Client: The starting design is a nanobody, and the target is the nucleoid-associated protein LY01_01296 from Nonlabens, perhaps only one domain of it. Both chains are numbered sequentially along the sequences given here.
Target: MFGDMMGKLKETQAKVEETKNRMNTVLIDEQSSDGLLKVTVTASRQIKNVTVDPELLEDKEQLEDYLVMVTNKALAKAEEIYETEVAAVAKDGMPNIPGMDMFK
Starting nanobody: QVQLVESGGGLVQAGGTLKLSCAASGSNFIIKRMAWYRQAPGKQRELVASISDRGRIKYADSVKGRFTISKDNAENTLYLRMNSLKPEDTAVYYCKARVLRSDDFHTYWGQGTQVTVSS

Co-folded model of the target and the binder:
């Protein structure tokens, strides 16, 4: 009984770690609605690529505003994906423990 | 929606002065950058001058020292004062605005106002 529960918990911890490592390779693309700035991030919230249309290079302040808007949008999406995937794997393998829903 | 309406164009003798205006109207927008462009017959549209919400100004080399861009933030109005006008300045002048609306950037163009400089 205790060994079976500890075995399932250990398996769940391993799956969670595998999922976190996989998030380093999941790519998320975001862009402004006019397509002038595109940002690629990982689900682990690392920026992999930024593509800037030459029109944005004509005005430094405009480029800065676009960078803030698109990058934050990409990172927010990455955060949502990461938390959803990790939580789903953790919940699937967790036994019913009183108070568990407080930690989700 | 944002609407841009240009005014102040017309016929002027070489060496003369004109002042163009562009009024922006609409709801739920913040202007981030406004600019004047011009297009002469048979030529591509080109940037003349721009001004950002932070006050950064840029001029085309061909108009530096002759043209002055400015804005009135209270009236959402862009101006272009054109001094020492040359026949080469003859073109349709367009107002362009980049705005923040609905958490994204949008670009609007006016209908244009004709400037004709006679020799």
């Amino acid at each position: 009984m205790f060994g079976d529960m500890m075995g399932k918990l250990k398996e769940t911890q391993a799956k969670v770690e595998e999922t976190k490592n996989r998030m380093n390779t999941v790519l998320i693309d975001e862009q402004s609605s006019d397509g002038l700035l595109k940002v690629t991030v990982t689900a682990s919230r690392q920026i992999k690529n930024v593509t800037v249309d030459p029109e944005l290079l004509e005005d430094k302040e405009q480029l800065e505003d676009y960078l803030v808007m698109v990058t934050n949008k990409a990172l927010a999406k990455a955060e949502e994906i990461y938390e959803t995937e990790v939580a789903a794997v953790a919940k699937d393998g967790m036994p019913n423990i009183p108070g568990m829903d407080m930690f989700k | 929606q944002v609407q841009l309406v240009e005014s102040g164009g017309g016929l002027v003798q070489a060496g003369g002065t004109l002042k163009l205006s562009c009024a922006a109207s609409g709801s739920n927008f913040i202007i981030k950058r406004m600019a004047w462009y011009r297009q002469a017959p048979g030529k591509q549209r080109e940037l003349v001058a721009s001004i950002s919400d932070r006050g950064r100004i840029k001029y085309a080399d061909s108009v530096k020292g002759r043209f002055t861009i400015s804005k009135d933030n209270a009236e959402n109005t862009l101006y272009l004062r054109m001094n020492s006008l040359k026949p080469e300045d003859t073109a349709v002048y367009y107002c362009k605005a980049r705005v923040l609306r609905s958490d994204d950037f949008h670009t609007y163009w006016g209908q244009g106002t004709q400037v004709t400089v006679s020799s």
How does this design sit on the target?

Consultant: The model does not place it with any confidence, so no contact can be trusted yet. Structures and outcomes alike are computed, not measured: each substitution is judged by how a structure prediction model rates the resulting interface. Whether any of these nanobodies really binds is unknown.

Client: The first candidate carries R54I/D104Q. Arg54 is in CDR2 and Asp104 in CDR3, and both substitutions replace a charged side chain with an uncharged one. How does it fare?

Consultant: It is a poorer predicted binder, so the starting design remains the parent sequence. Neither version has a trustworthy pose, so contacts cannot explain the result. Losing two charges may matter, but the pair cannot show which one.

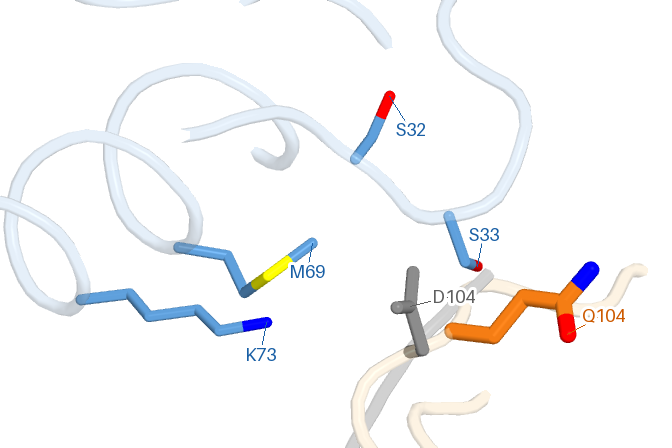
Close-up of D104Q near target residues Ser32, Ser33, Met69 and Lys73, with the old side chain gray, the new one orange and the target blue. Here and below, any dashes link polar atoms that lie close in one sampled model; the text counts only contacts that most of the models share.

Client: Next is L100F/D104E, both in CDR3. One swaps an aliphatic side chain for an aromatic one, and the other lengthens an acid. What happens?

Consultant: The modelled interaction gets stronger, and this pair becomes the parent sequence. A confident pose now appears. Glu104 forms a salt bridge with the target's Lys73, hydrogen-bonds to Ser33 and its backbone, and packs against Ser33 and Met69. Phe100 makes only slight contact with Met69. The contacts point to Glu104, probably because its negative charge suits Lys73, but the two substitutions were not separated.

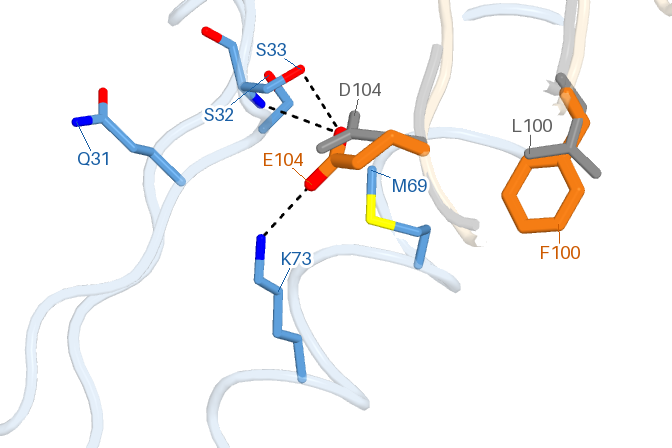
Close-up of D104E and L100F near target residues Gln31, Ser32, Ser33, Met69 and Lys73.

Client: On that parent, consider R33S/R98N. Arg33 is in CDR1 and Arg98 in CDR3, and both lose their positive charge. Is the candidate better or worse?

Consultant: Worse, and the parent stays. In the parent, Arg33 forms salt bridges with the target's Glu58 and Asp59. Arg98 pairs with Glu55, hydrogen-bonds to Gln62 and Tyr66, and packs on both. The candidate has no pose the model trusts. A likely reason is that two positive charges facing an acidic helix are lost together.

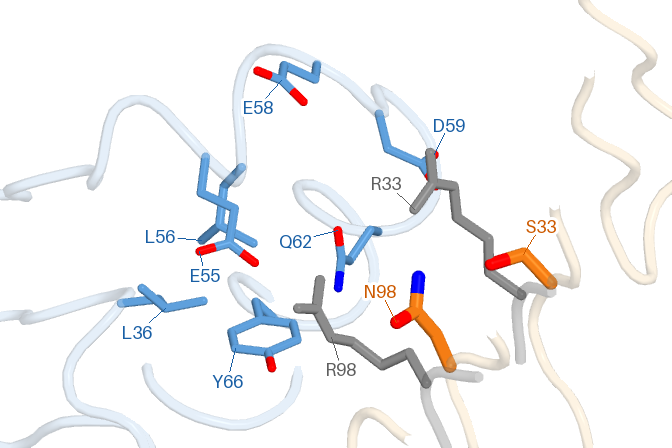
Close-up of R98N and R33S near target residues Glu55, Glu58, Asp59, Gln62 and Tyr66.

Client: What about R54Y/F105Y? The first puts an aromatic ring in place of a charge in CDR2, and the second adds a hydroxyl to an aromatic ring in CDR3.

Consultant: This is a much poorer predicted binder, and the parent is kept. Arg54 had salt bridges with the target's Glu61, Glu64 and Asp65, while Phe105 packed against Asp65, Tyr66 and Met69. Neither set of contacts survives in a confident pose. Tyrosine cannot replace arginine's charge, which may account for part of the drop. The share due to F105Y is unclear.

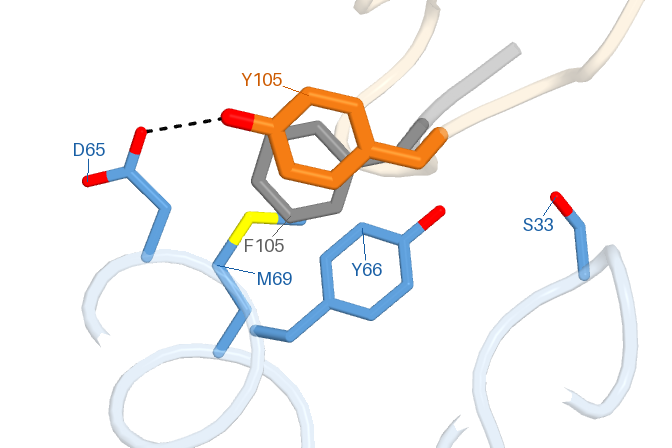
Close-up of F105Y near target residues Ser33, Asp65, Tyr66 and Met69.

Client: Now S52T/F105N. Ser52, in CDR2, keeps its hydroxyl and gains a methyl group, while Phe105 becomes a small polar residue.

Consultant: The modelled interaction gets far weaker, so the parent is unchanged. Ser52 had hydrogen-bonded to the target's Glu61, and Phe105 had covered Tyr66 and Met69. Again no confident pose remains. Asparagine has no ring to lay against those two residues, a plausible cause, though S52T may contribute.

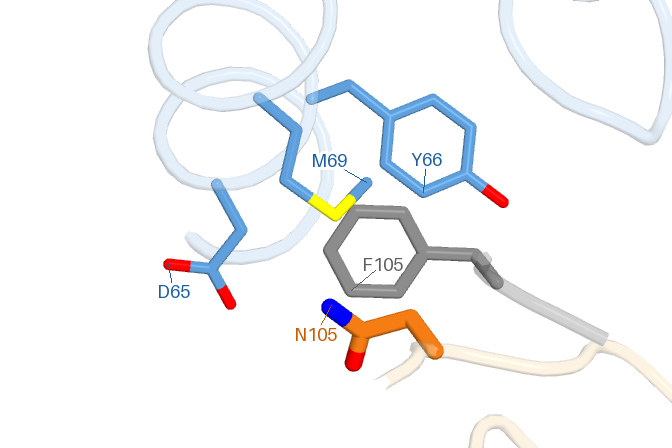
Close-up of F105N near target residues Asp65, Tyr66 and Met69.

Client: The next candidate is S52K/R98H. It brings a positive charge to position 52 and swaps arginine for histidine at 98. Does that suit the acidic surface?

Consultant: No, it is a poorer predicted binder, and the parent holds. The Ser52 hydrogen bond to Glu61 and Arg98's contacts with Glu55, Gln62 and Tyr66 are no longer confidently modelled. Histidine is shorter than arginine and often uncharged, so it may pair less well with Glu55. Any benefit from Lys52's charge is not enough to rescue the pair.

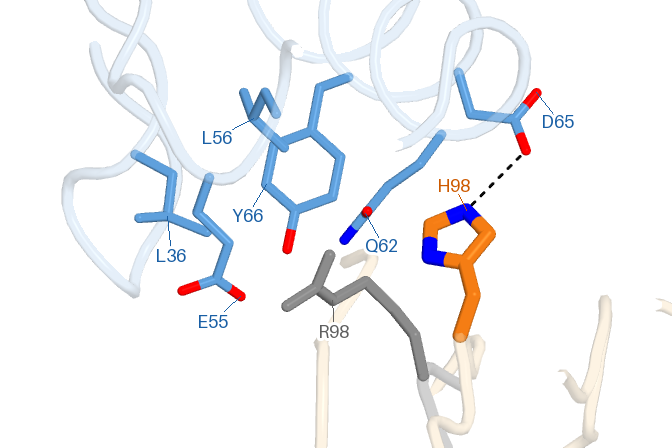
Close-up of R98H near target residues Glu55, Gln62, Asp65 and Tyr66.

Client: How about K58H/F100M? Lys58 is in CDR2 and Phe100 in CDR3.

Consultant: It comes out far worse, and the parent remains. The Lys58 side chain had hydrogen-bonded to the backbone of the target's Glu58, and Phe100 had touched Met69 only lightly. The candidate loses its confident pose. Lys58 had the more substantial contact, so its loss is the likelier cause, but the pair does not prove it.

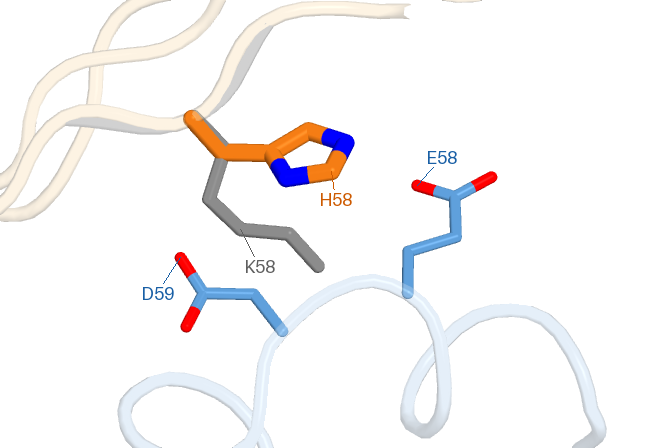
Close-up of K58H, laid onto the earlier design's pose, near target residues Glu58 and Asp59.

Client: Then K32R/S52D. The CDR1 change keeps a positive charge, and the CDR2 change introduces a negative one.

Consultant: The modelled interaction is much weaker, and the parent is retained. Lys32 had only a slight contact with the target's Asp65, whereas Ser52 had hydrogen-bonded to Glu61. An aspartate at 52 would probably be repelled by Glu61, though K32R cannot be cleared of blame.

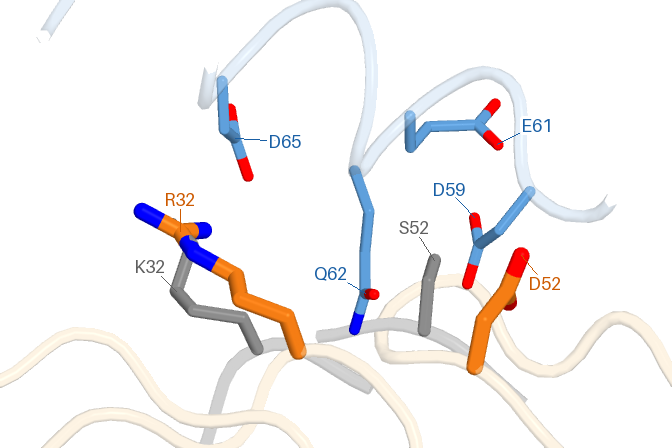
Close-up of S52D and K32R near target residues Asp59, Glu61, Gln62 and Asp65.

Client: Consider E104G/F105V, two neighbours in CDR3. One loses its side chain and the other its aromatic ring.

Consultant: This is a far poorer predicted binder, so the parent stands. Glu104 had held Ser33 and Lys73, and Phe105 had packed on Asp65, Tyr66 and Met69. With glycine and valine there, no trusted pose is left. Glycine has no side chain to make the contacts Glu104 made, and valine is smaller than phenylalanine. The two effects cannot be divided.

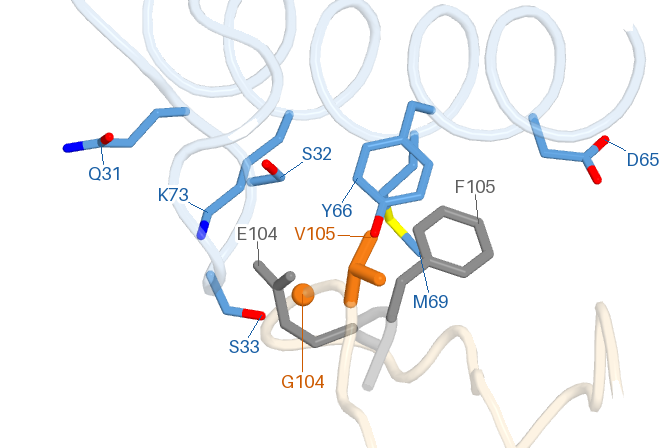
Close-up of F105V and E104G near target residues Ser33, Asp65, Tyr66, Met69 and Lys73.

Client: S52K returns in S52K/R98N, this time with asparagine at 98 instead of histidine. Where does that land?

Consultant: Far below the parent, which is kept. The contacts at risk are the same: Ser52 with Glu61, and Arg98 with Glu55, Gln62 and Tyr66. Because the histidine version fell less steeply, asparagine looks the poorer choice at 98 alongside Lys52. One possible reason is that it is small and uncharged, so it can neither pair with Glu55 nor cover much of Tyr66.

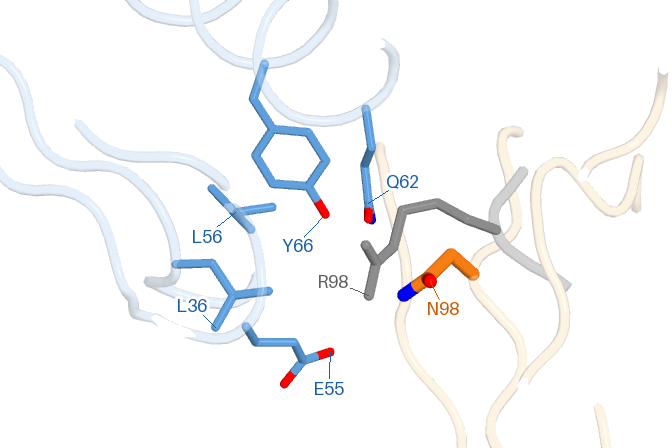
Close-up of R98N near target residues Glu55, Gln62 and Tyr66.

Client: And S50I/F100A? A CDR2 serine becomes a bulky hydrophobic residue, and Phe100 is cut back to alanine.

Consultant: It is a poorer predicted binder, and the parent carries on. Both original contacts were slight, Ser50 with the target's Asp59 and Phe100 with Met69. They do not really explain why the confident pose disappears.

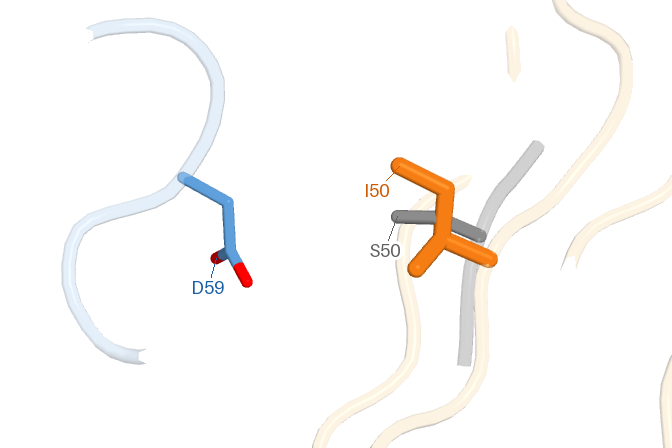
Close-up of S50I near target residue Asp59.

Client: Next, E104N/T107S, both in CDR3. The first gives up the charge at 104, and the second trims a methyl group from 107.

Consultant: The modelled interaction gets stronger, and this pair joins the parent sequence. Asn104 loses the salt bridge with Lys73 but keeps the hydrogen bonds to Ser33 and its backbone, and it also packs on Ser32. Thr107 had no steady contact, while Ser107 hydrogen-bonds to Asp34 and packs on it. Small polar side chains seem to suit this polar loop. Elsewhere Arg33 gains a salt bridge with Glu55, while Ser52 loses its hydrogen bond to Glu61.

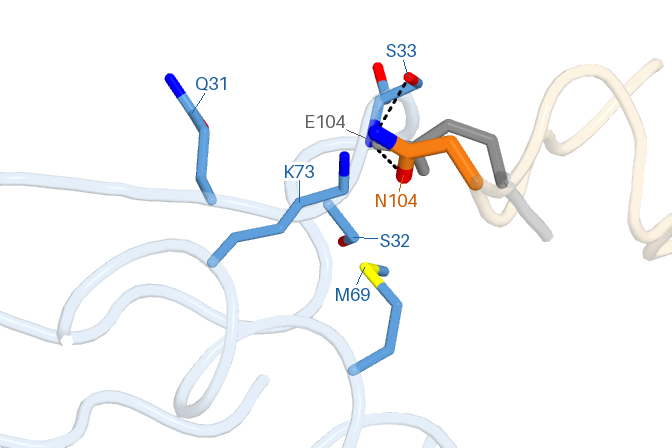
Close-up of E104N near target residues Ser32, Ser33, Met69 and Lys73.

Client: With that parent, what do N104D/S107D do? Both put an acid where there is now a neutral polar residue.

Consultant: They make a poorer predicted binder, and the parent stays. Asp104 regains a salt bridge with Lys73 and keeps the bond to the Ser33 backbone, but it loses the bond to the Ser33 side chain and the packing on Ser32. Asp107 sits close to the target's Asp34 and Glu55, where like charges probably repel.

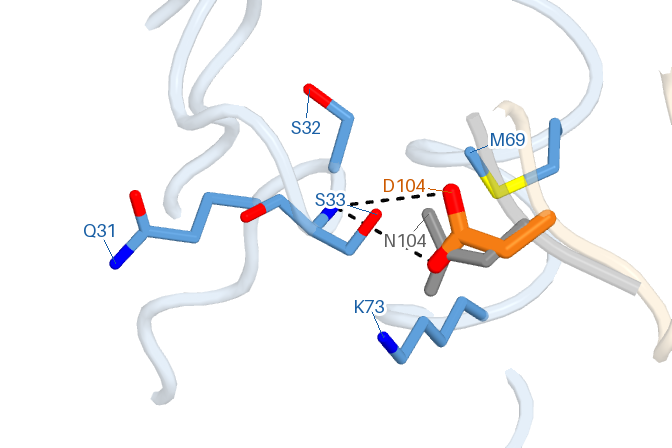
Close-up of N104D near target residues Ser32, Ser33, Met69 and Lys73.

Client: R54K/S107N is gentler. The charge at 54 is kept, and 107 stays polar. Is that tolerated?

Consultant: Not fully: the candidate is predicted to bind less well, and the parent is kept. Arg54 had salt bridges with Glu61 and Asp65, but Lys54 only brushes Glu61. Asn107 keeps the hydrogen bond to Asp34 without the packing. Positive charge alone does not appear to be enough at 54, though both substitutions may contribute.

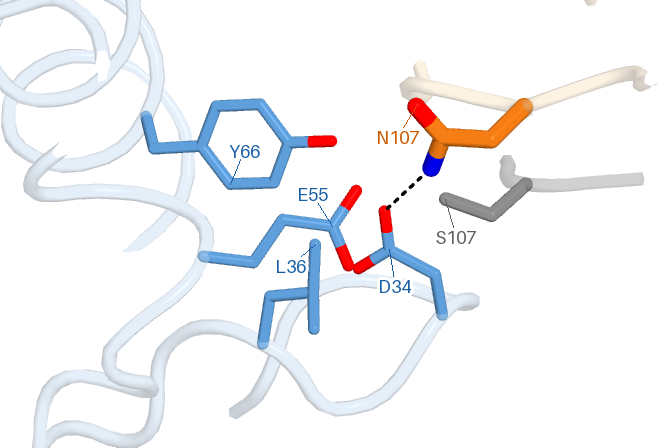
Close-up of S107N near target residues Asp34, Glu55 and Tyr66.

Client: Now D53P/R98I. Asp53, in CDR2, loses its charge, and Arg98 becomes a hydrophobic residue. What does the model make of it?

Consultant: It is a far better predicted binder, and both substitutions enter the parent sequence. Asp53 had barely reached the target's Gln62, while Pro53 packs on Glu61 and Gln62. Ile98 gives up the salt bridge with Glu55 and the hydrogen bonds, but packs on Gln62 and Tyr66. Arg33 also gains a salt bridge with Asp59. Swapping an acid near Glu61 for a nonpolar residue probably helps, but the gain cannot be split between the two positions.

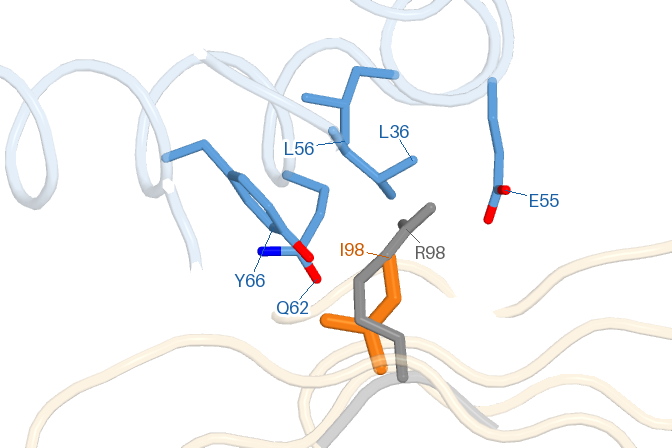
Close-up of R98I near target residues Glu55, Gln62 and Tyr66.

Client: What follows from P53D/F105Y, which restores the aspartate and puts tyrosine at 105 again?

Consultant: The modelled interaction becomes far weaker, and the parent is unchanged. Asp53 has no steady contact, and the hydrogen bonds to Glu61 from Ser52 and from Arg54's backbone disappear. Tyr105 keeps every contact Phe105 had, so the contacts point towards the loss of proline. They do not reveal what the added hydroxyl costs, if anything.

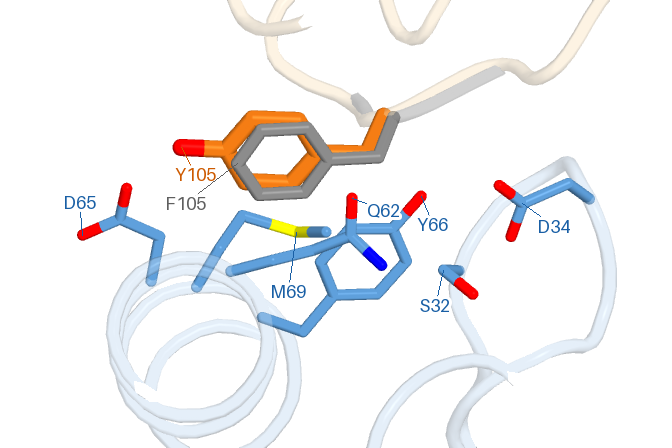
Close-up of F105Y near target residues Ser32, Asp34, Asp65, Tyr66 and Met69.

Client: Which sequence is best overall, then?

Consultant: The parent carrying D53P, R98I, L100F, D104N and T107S relative to the start. It is a far better predicted binder than the starting design, with a confidently modelled interface.
Best design: QVQLVESGGGLVQAGGTLKLSCAASGSNFIIKRMAWYRQAPGKQRELVASISPRGRIKYADSVKGRFTISKDNAENTLYLRMNSLKPEDTAVYYCKAIVFRSDNFHSYWGQGTQVTVSS

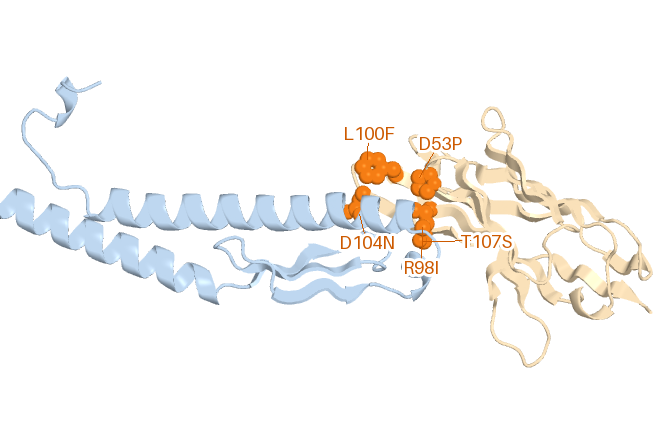
The whole final complex, with the target pale blue, the nanobody pale orange and the side chains that differ from the start shown as orange spheres.

Client: What does this target want from a binder?

Consultant: The predictions favor positive charge against the acidic helices. Arg33 pairs with Glu55, Glu58 and Asp59, Arg54 with Glu61 and Asp65, and Lys96 with Glu55. Every replacement tried at 33 or 54 ranks lower, even lysine at 54, though always alongside another substitution. Lys58 and Ser52 also look worth keeping, with the same caution.

Nonpolar surface belongs beside Gln62, Tyr66 and Met69. Phe105 is best left alone, since tyrosine, asparagine and valine all appear in much weaker candidates. Isoleucine at 98 and proline at 53 arrive together in the largest gain, whereas asparagine and histidine at 98 appear only in losing pairs.

The loop from Ser32 to Asp34 favors small, neutral polar side chains: asparagine at 104 and serine at 107. Glutamate at 104 also served well earlier, through Lys73, so an acid is not ruled out there. Acids look risky at 52, 53 and 107, which face Glu61 or Asp34. Because the substitutions were tried in pairs, these are leanings rather than proofs, and only an experiment could show whether the nanobody binds.